Mutating a minibinder against a BON domain-containing protein

The starting design is a helical minibinder of 88 residues that sits against a helix of its target, a BON domain-containing protein.

Target sequence: MALRFSSRSLLVATLCGAVLLSGCANNSGSNPSNYGQRSSDVQAVDATIEREVERSLSRSDARLGDARIRAHSYNGTLLLVGQVPSDELKTMAGNVASNLRGVNQLHNELTIAANLPASQRLADTWLTTNVISHLATNDQIDSSKLKVTTENATVYLMGMVTREEADRIVNAASGVAGIQRIVKVFDYLN

Starting design: DKLEEFLDEQIKKYEGKGNKELLELAKTLKRLVVAKAAADPEGFGSFLRLLIKAYSKEADKIKETNPDKKEFKRFAYEAIEAMKNYLQ

Modelled complex:
């Protein structure tokens, strides 16, 4: 009786230790659980890109400064969402944003419309939070690899994922009430 | 509960004031809160913790350039406080 408990406890402790050491030693970059996640340095670069886009747009044209444009960067993939009053300004915003250092790909999702009211901005924030919460409770989804934003009830999904992962993410997100449209802004690994 | 009661008070307040944006926001948030609490009662607390963080960031971005934006910012912070009180 006591020898069985001692042997099982020793085996569990050894196994846990071996798993932890394997996890720490396995930083080759081939680990599937890590390949889509951003380091803190990459996150800081993305945050810098987002600030520089907003600054550069405002300096380029007063009408862009008056427009509600939001920039989201994930590993150098840049998403522009919001409203501008004309197609000329949409194109100008895209050109300014794509020329910034660190921007490798641009998704220009600006619409030609008046700025959204603040009430819709808070409703969009609700949708973003609900999508994030919903995805975080799904065991088949690693939501830490994702960046989610919502603009005028359109949900944008960013991240570095496989096409199979993207399908699971979109299927799960589509279960959230109040979404008008889901737009995939993934950087596919396969 | 206190969050739904807050939203009911805001709906009544803005029906008489003509701030149609805040009225529609209060109605929308009430509908969404009721639906979320009913659909996921055990996860609702965790959801509100995420929402408090998100709404704090959005409220901080509101520039108080006119009385309507001031009132909107106040509404957002009061909603945040109501959510925090629910979580106690």
């Amino acid at each position: 009786m006591a020898l069985r408990f001692s042997s099982r406890s020793l085996l569990v402790a050894t196994l846990c230790g071996a798993v932890l050491l394997s996890g720490c030693a396995n930083n080759s970059g081939s680990n599937p659980s890590n390949y889509g996640q951003r380091s803190s340095d990459v996150q800081a670069v993305d945050a810098t890109i987002e600030r520089e886009v907003e600054r550069s747009l405002s300096r380029s044209d007063a009408r862009l400064g008056d427009a509600r444009i939001r920039a989201h960067s994930y590993n150098g993939t840049l998403l522009l969402v919001g409203q501008v009053p004309s197609d000329e300004l949409k194109t100008m915003a895209g050109n300014v944003a794509s020329n910034l250092r660190g921007v490798n790909q641009l998704h220009n999702e600006l619409t030609i419309a008046a700025n959204l009211p603040a009430s819709q901005r808070l409703a969009d924030t609700w949708l973003t939070t609900n999508v994030i919460s919903h995805l975080a409770t799904n065991d088949q989804i690693d939501s830490s690899k994702l960046k989610v934003t919502t603009e005028n009830a359109t949900v944008y999904l960013m991240g570095m994922v496989t096409r199979e992962e993207a399908d699971r993410i979109v299927n799960a997100a589509s279960g959230v009430a109040g979404i008008q449209r889901i737009v995939k802004v993934f950087d596919y690994l396969n | 509960d206190k969050l739904e009661e807050f939203l009911d008070e805001q709906i009544k307040k803005y029906e008489g004031k003509g701030n149609k944006e805040l009225l529609e926001l209060a109605k929308t948030l009430k509908r969404l809160v009721v639906a979320k609490a009913a659909a996921d009662p055990e996860g609702f607390g965790s959801f509100l913790r995420l929402l408090i963080k998100a709404y704090s960031k959005e409220a901080d971005k509101i520039k108080e350039t006119n009385p309507d934006k001031k009132e909107f910012k106040r509404f957002a912070y009061e909603a945040i406080e109501a959510m925090k009180n629910y979580l106690q």

The binder's second and third helices supply most of the interface. Its Leu32, Val33, Lys36, Phe47 and Leu51 gather around target Trp126, while its Leu25 and Tyr55 meet target Leu122. At one end of the site, binder Glu21 and Phe72 touch target Pro117 and Ala118 respectively. At the other, binder Leu50 lies against target Thr129 and Ser133. All structures here, and all verdicts on whether a mutation strengthens, weakens or maintains binding, come from computation rather than measurement.

Step 1. What happens when Leu32, in the binder's second helix, is mutated to Ile? Result: Predicted affinity is far lower. Leu32 rests on target Trp126, and the variant cannot be placed reliably on the target. The two side chains are equal in size, so shape probably matters: isoleucine branches nearer the backbone and may fit the ring poorly.

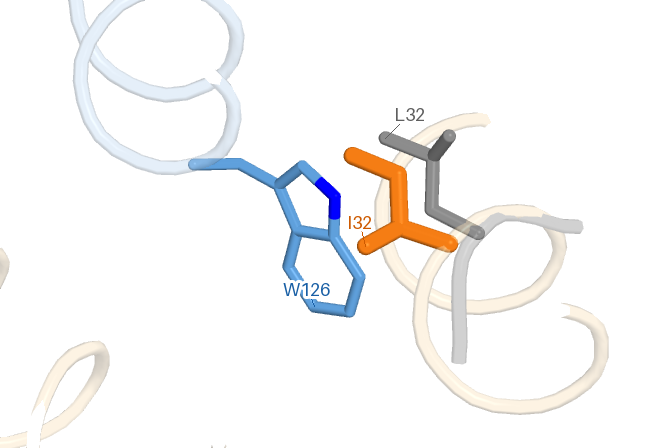
Leu32 to Ile beside target Trp126, with the old side chain in gray, the new one in orange and the target's residues in blue. Here and below, any dashes link polar atoms that lie close in one sampled model; the text follows the consensus of the predictions, so the two can differ.

Step 2. How does Leu25 to Asn, in the same helix, fare? Result: It is predicted to be tolerated, and the starting design remains the running best. Leucine lies against target Ser119 and Leu122, whereas asparagine only grazes Ser119. The binder shifts, and its Tyr55 loses a hydrogen bond to the target backbone. New hydrogen bonds from binder Glu21 to target Ser119 and from binder Lys36 to target Ser133 may compensate.

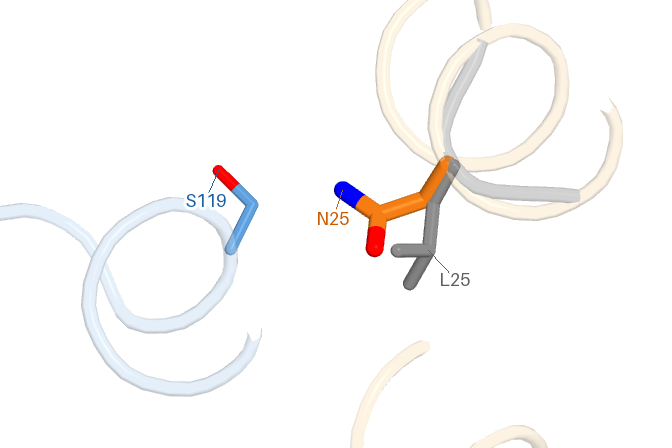
Leu25 to Asn, shown with target Ser119.

Step 3. What does Glu21 to Met do, early in the second helix? Result: The mutation is predicted to be severely damaging. Glutamate touches target Pro117, and with methionine no dependable binding arrangement emerges. This edge of the site may need a charged or polar group, which methionine lacks.

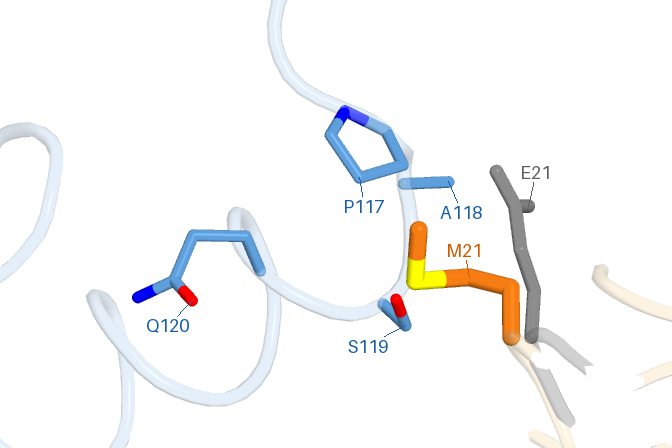
Glu21 to Met, with target Pro117, Ala118, Ser119 and Gln120.

Step 4. In the third helix, what is the effect of Leu50 to Tyr? Result: Predicted affinity is lower. Leucine contacts target Thr129 and Ser133, but the variant's placement is uncertain. The larger ring may be hard to accommodate against the target helix.

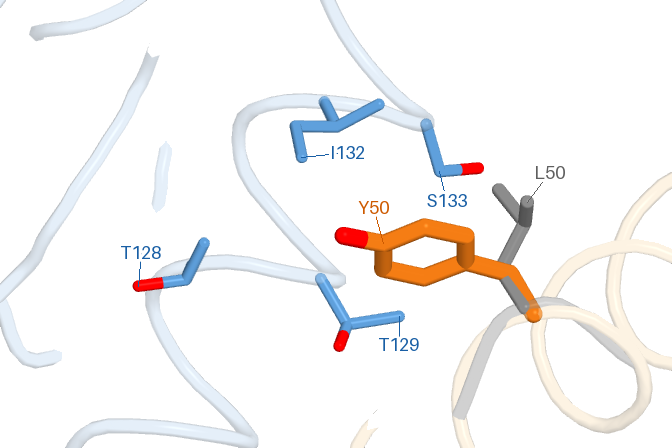
Leu50 to Tyr, with target Thr128, Thr129, Ile132 and Ser133.

Step 5. How does Glu21 to Tyr compare with the running best? Result: Its predicted affinity is much lower. Again, replacing the glutamate beside target Pro117 leaves no trustworthy model of the complex. Tyrosine's hydroxyl is apparently no substitute, which suggests that the carboxylate matters or that bulky, largely nonpolar groups fit badly here.

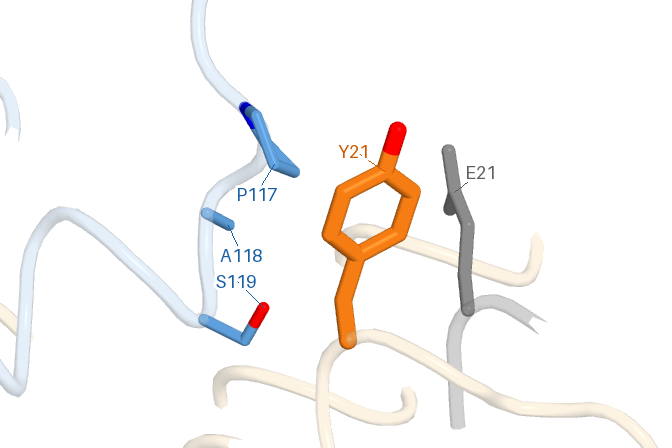
Glu21 to Tyr, near target Pro117, Ala118 and Ser119.

Step 6. What follows from Leu50 to Ser? Result: Predicted affinity is about the same, and the mutation is not kept. Serine gives up leucine's packing against target Thr129 and Ser133, merely brushing the former. Binder Lys36 leaves target Trp126 and gains a hydrogen bond to target Ser133. The packing at position 50 therefore seems dispensable.

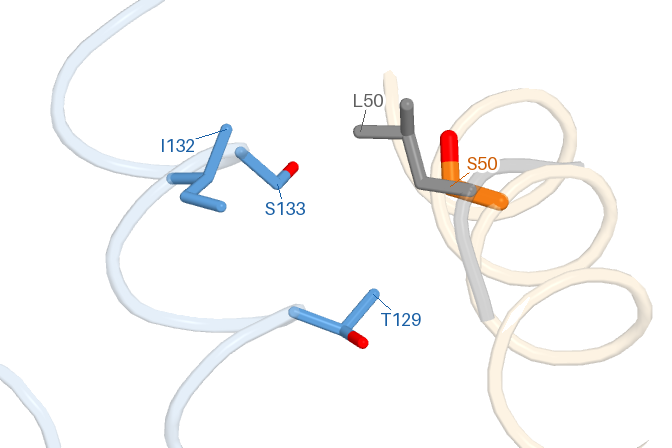
Leu50 to Ser, with target Thr129, Ile132 and Ser133.

Step 7. In the fourth helix, what does Phe72 to Glu bring? Result: It is predicted to be strongly advantageous, and the variant becomes the running best. Both side chains touch target Ala118, but contacts appear elsewhere: binder Leu25, Ile62 and Ala76 now meet target Ala123, Ala118 and Leu122 respectively. Removing the bulky ring may let the helices settle closer, and a negative charge plausibly suits the neighborhood of target Arg121.

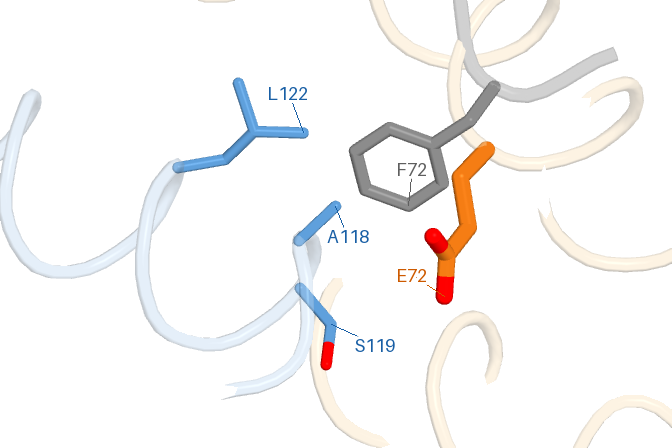
Phe72 to Glu, with target Ala118, Ser119 and Leu122.

Step 8. With Glu72 in place, how does Lys36 to Glu in the second helix fare? Result: This charge reversal is predicted to be highly damaging. Lysine lies against target Trp126 and hydrogen-bonds to target Asn130, while the variant finds no convincing position. The shorter, acidic side chain may be unable to maintain those contacts in this sequence.

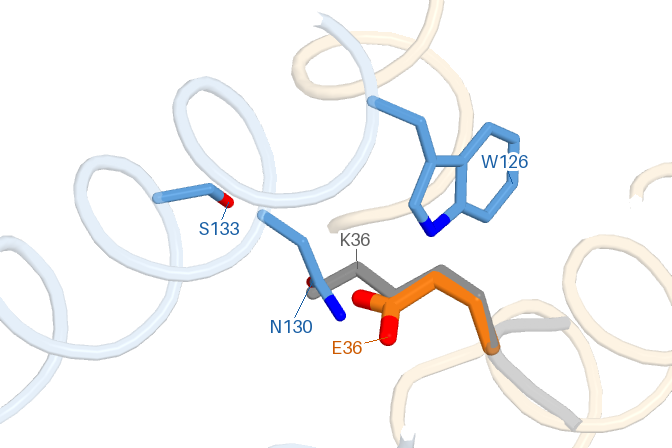
Lys36 to Glu, with target Trp126, Asn130 and Ser133.

Step 9. What comes of Leu51 to Met in the third helix? Result: Predicted affinity is essentially unchanged, so leucine stays. Methionine touches target Trp126 and Thr129 just as leucine does, consistent with one medium-sized hydrophobic side chain standing in for another.

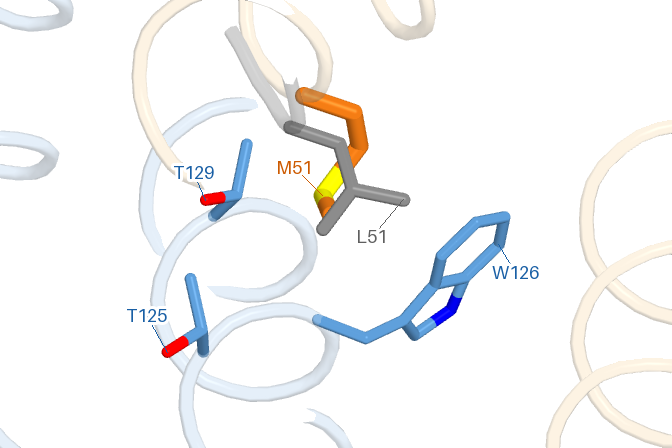
Leu51 to Met, with target Thr125, Trp126 and Thr129.

Step 10. What is the effect of Leu50 to Val? Result: The mutation is predicted to be tolerated, but is not carried forward. In the running best, Leu50 only skims target Thr129. Valine sits more snugly against that residue, a contact that seems to add little.

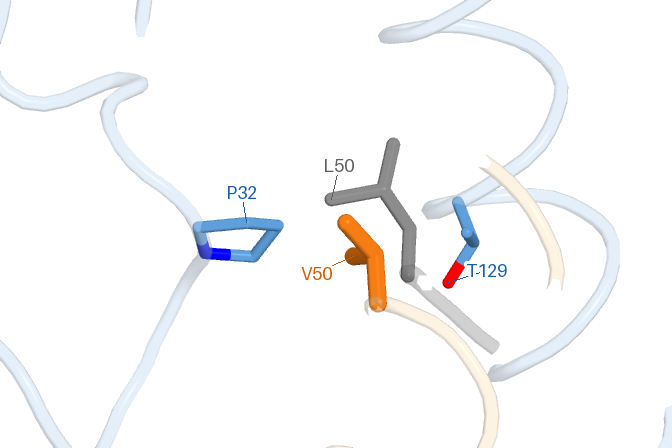
Leu50 to Val, with target Pro32 and Thr129.

Step 11. What happens when Ala54 to His, in the third helix, is combined with Glu72 to Trp? Result: Predicted affinity is far lower. Ala54 lightly touches target Thr125 and Thr129, and Glu72 rests on target Ala118, but the double variant has no reliable placement. Either larger side chain could crowd the interface, and this step cannot separate their effects.

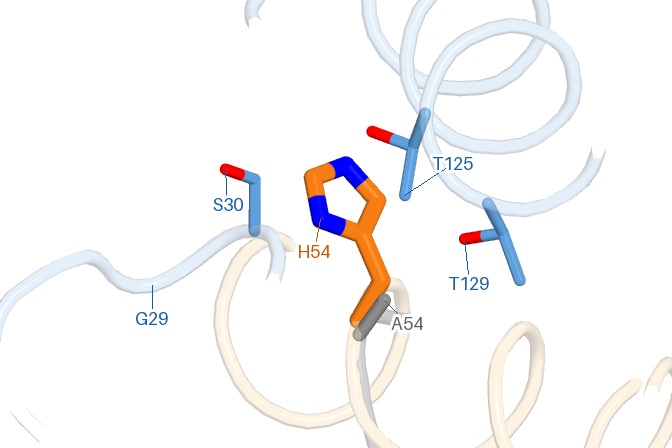
Ala54 to His, with target Gly29, Ser30, Thr125 and Thr129.

Step 12. How does the design respond to Leu50 to Pro? Result: Predicted affinity holds roughly level, and the running best stands. Proline nestles against target Thr129, which leucine scarcely reaches. Proline usually strains a helix, and the contacts do not explain why it carries no evident cost here.

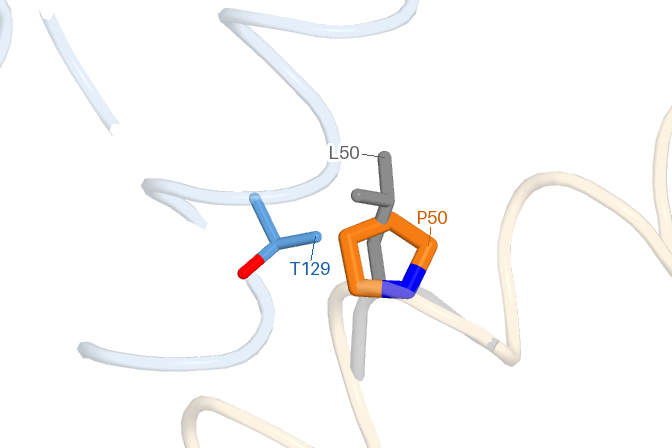
Leu50 to Pro, beside target Thr129.

Step 13. What do Lys36 to Glu and Ala37 to Lys do together in the second helix? Result: The pair is predicted to be advantageous, and both mutations enter the running best. Glu36 keeps contact with target Trp126 but loses lysine's hydrogen bond to target Asn130. Position 37 has no lasting target contact before or after. The binder shifts, and its Glu21 gains a hydrogen bond to the backbone of target Ala118 and a salt bridge with target Arg121, while its Leu25 and Tyr55 give up some interactions. Since Glu36 alone is predicted to be damaging in step 8, Lys37 appears to change how it is accommodated, perhaps by restoring local positive charge. Lys37 is not tested alone.

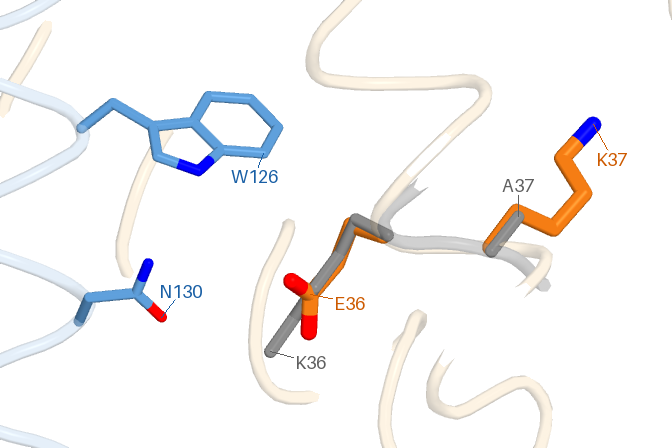
Lys36 to Glu and Ala37 to Lys, with target Trp126 and Asn130.

Step 14. How does Leu25 to Trp fare alongside Glu72 to Leu? Result: Together they are predicted to be very damaging. In the running best, Leu25 touches target Ala118 and Leu122, and Glu72 now forms a salt bridge with target Arg121. No credible complex emerges for the variant. Crowding by tryptophan, loss of the charge pair, or both could be responsible.

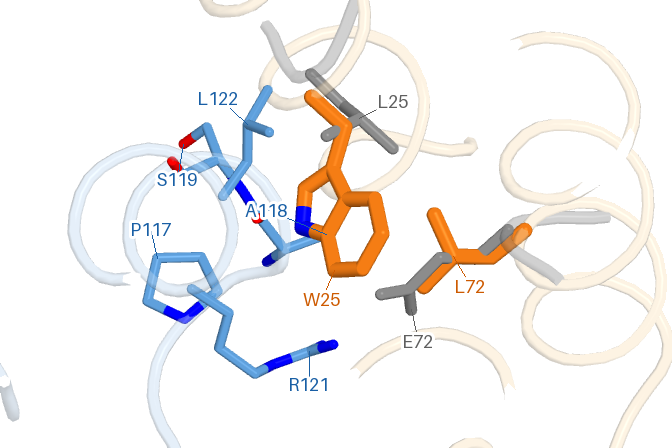
Leu25 to Trp and Glu72 to Leu, with target Ala118, Arg121, Leu122 and their neighbors.

Step 15. What does Glu72 to Trp do by itself? Result: Predicted affinity is much lower. Glutamate touches target Ala118 and pairs with target Arg121, whereas the tryptophan variant cannot be positioned with any certainty. Together with step 7, this suggests that the spot suits an acidic side chain far better than an aromatic one.

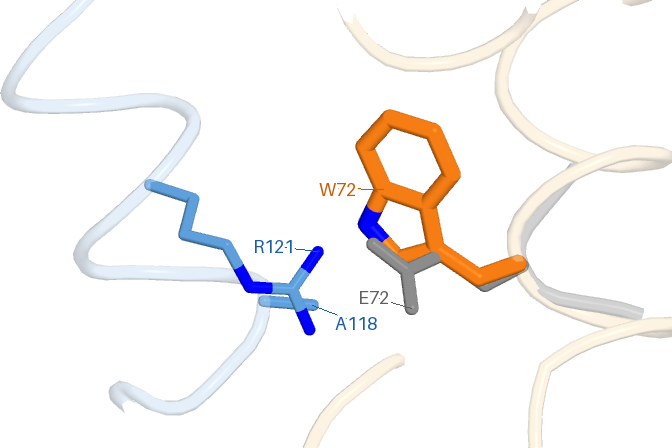
Glu72 to Trp, with target Ala118 and Arg121.

Step 16. What follows from Leu51 to Phe? Result: Predicted affinity is higher, and Phe51 joins the running best. Leucine at this stage contacts only target Trp126, while phenylalanine spans target Leu122, Thr125, Trp126 and Thr129. Binder Glu36 also gains a hydrogen bond to target Asn130. The broad ring probably fills the center of the interface better, outweighing the loss of binder Glu21's salt bridge and of a hydrogen bond from binder Lys63 to the backbone of target Gly65.

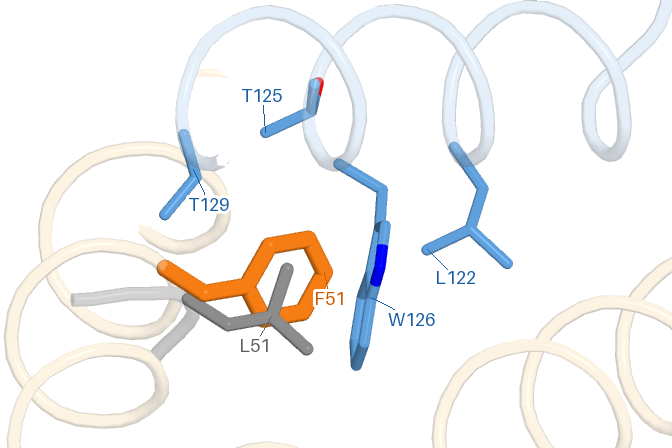
Leu51 to Phe, with target Leu122, Thr125, Trp126 and Thr129.

Step 17. One turn along the third helix, what does Tyr55 to Leu do? Result: It is predicted to be tolerated, and the running best retains tyrosine. The ring lies against target Leu122 and Thr125, which leucine only brushes. Binder Glu36 loses its hydrogen bond to target Asn130, and binder Phe51 parts from target Leu122. The contacts leave unexplained why these losses cost so little.

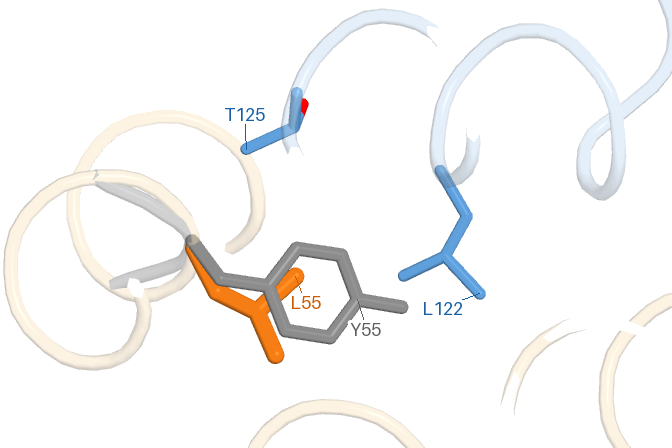
Tyr55 to Leu, with target Leu122 and Thr125.

The best design overall is that of step 16, which carries Lys36 to Glu, Ala37 to Lys, Leu51 to Phe and Phe72 to Glu. Its predicted affinity is far higher than the starting design's, and its interface is modelled with confidence.

Final design: DKLEEFLDEQIKKYEGKGNKELLELAKTLKRLVVAEKAADPEGFGSFLRLFIKAYSKEADKIKETNPDKKEEKRFAYEAIEAMKNYLQ

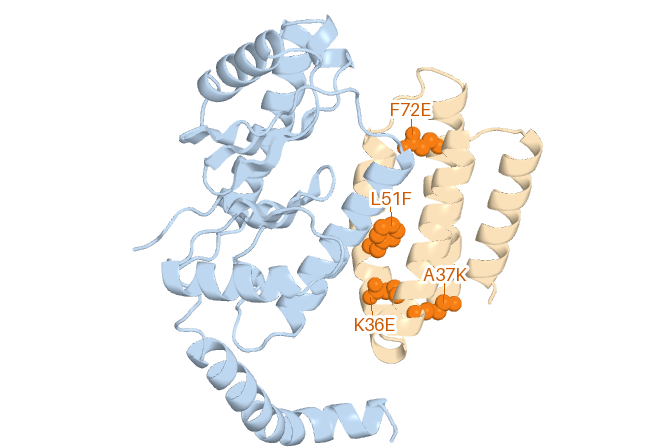
The whole final complex, with the target in pale blue, the binder in pale orange and the side chains that differ from the start as orange spheres.

Against this target, the predictions favor a hydrophobic center with acidic residues at its edge. Binder Leu29, Leu32, Val33, Phe47 and Phe51 surround target Trp126, with Leu29 and Phe51 also reaching target Leu122. Shape appears to count here: position 32 prefers leucine to isoleucine, and position 51 prefers phenylalanine to leucine. Near target Ala118 and Arg121, glutamate is favored at binder positions 21 and 72, where it supplies a hydrogen bond to the backbone and a salt bridge respectively. Glutamate at binder position 36 is favored in the company of Lys37 and strongly disfavored without it.

There is more freedom at binder position 50, which accepts serine, valine or proline, and at positions 25 and 55, which accept asparagine and leucine respectively. The predictions argue against methionine or tyrosine at 21, tyrosine at 50 and aromatic rings at 72.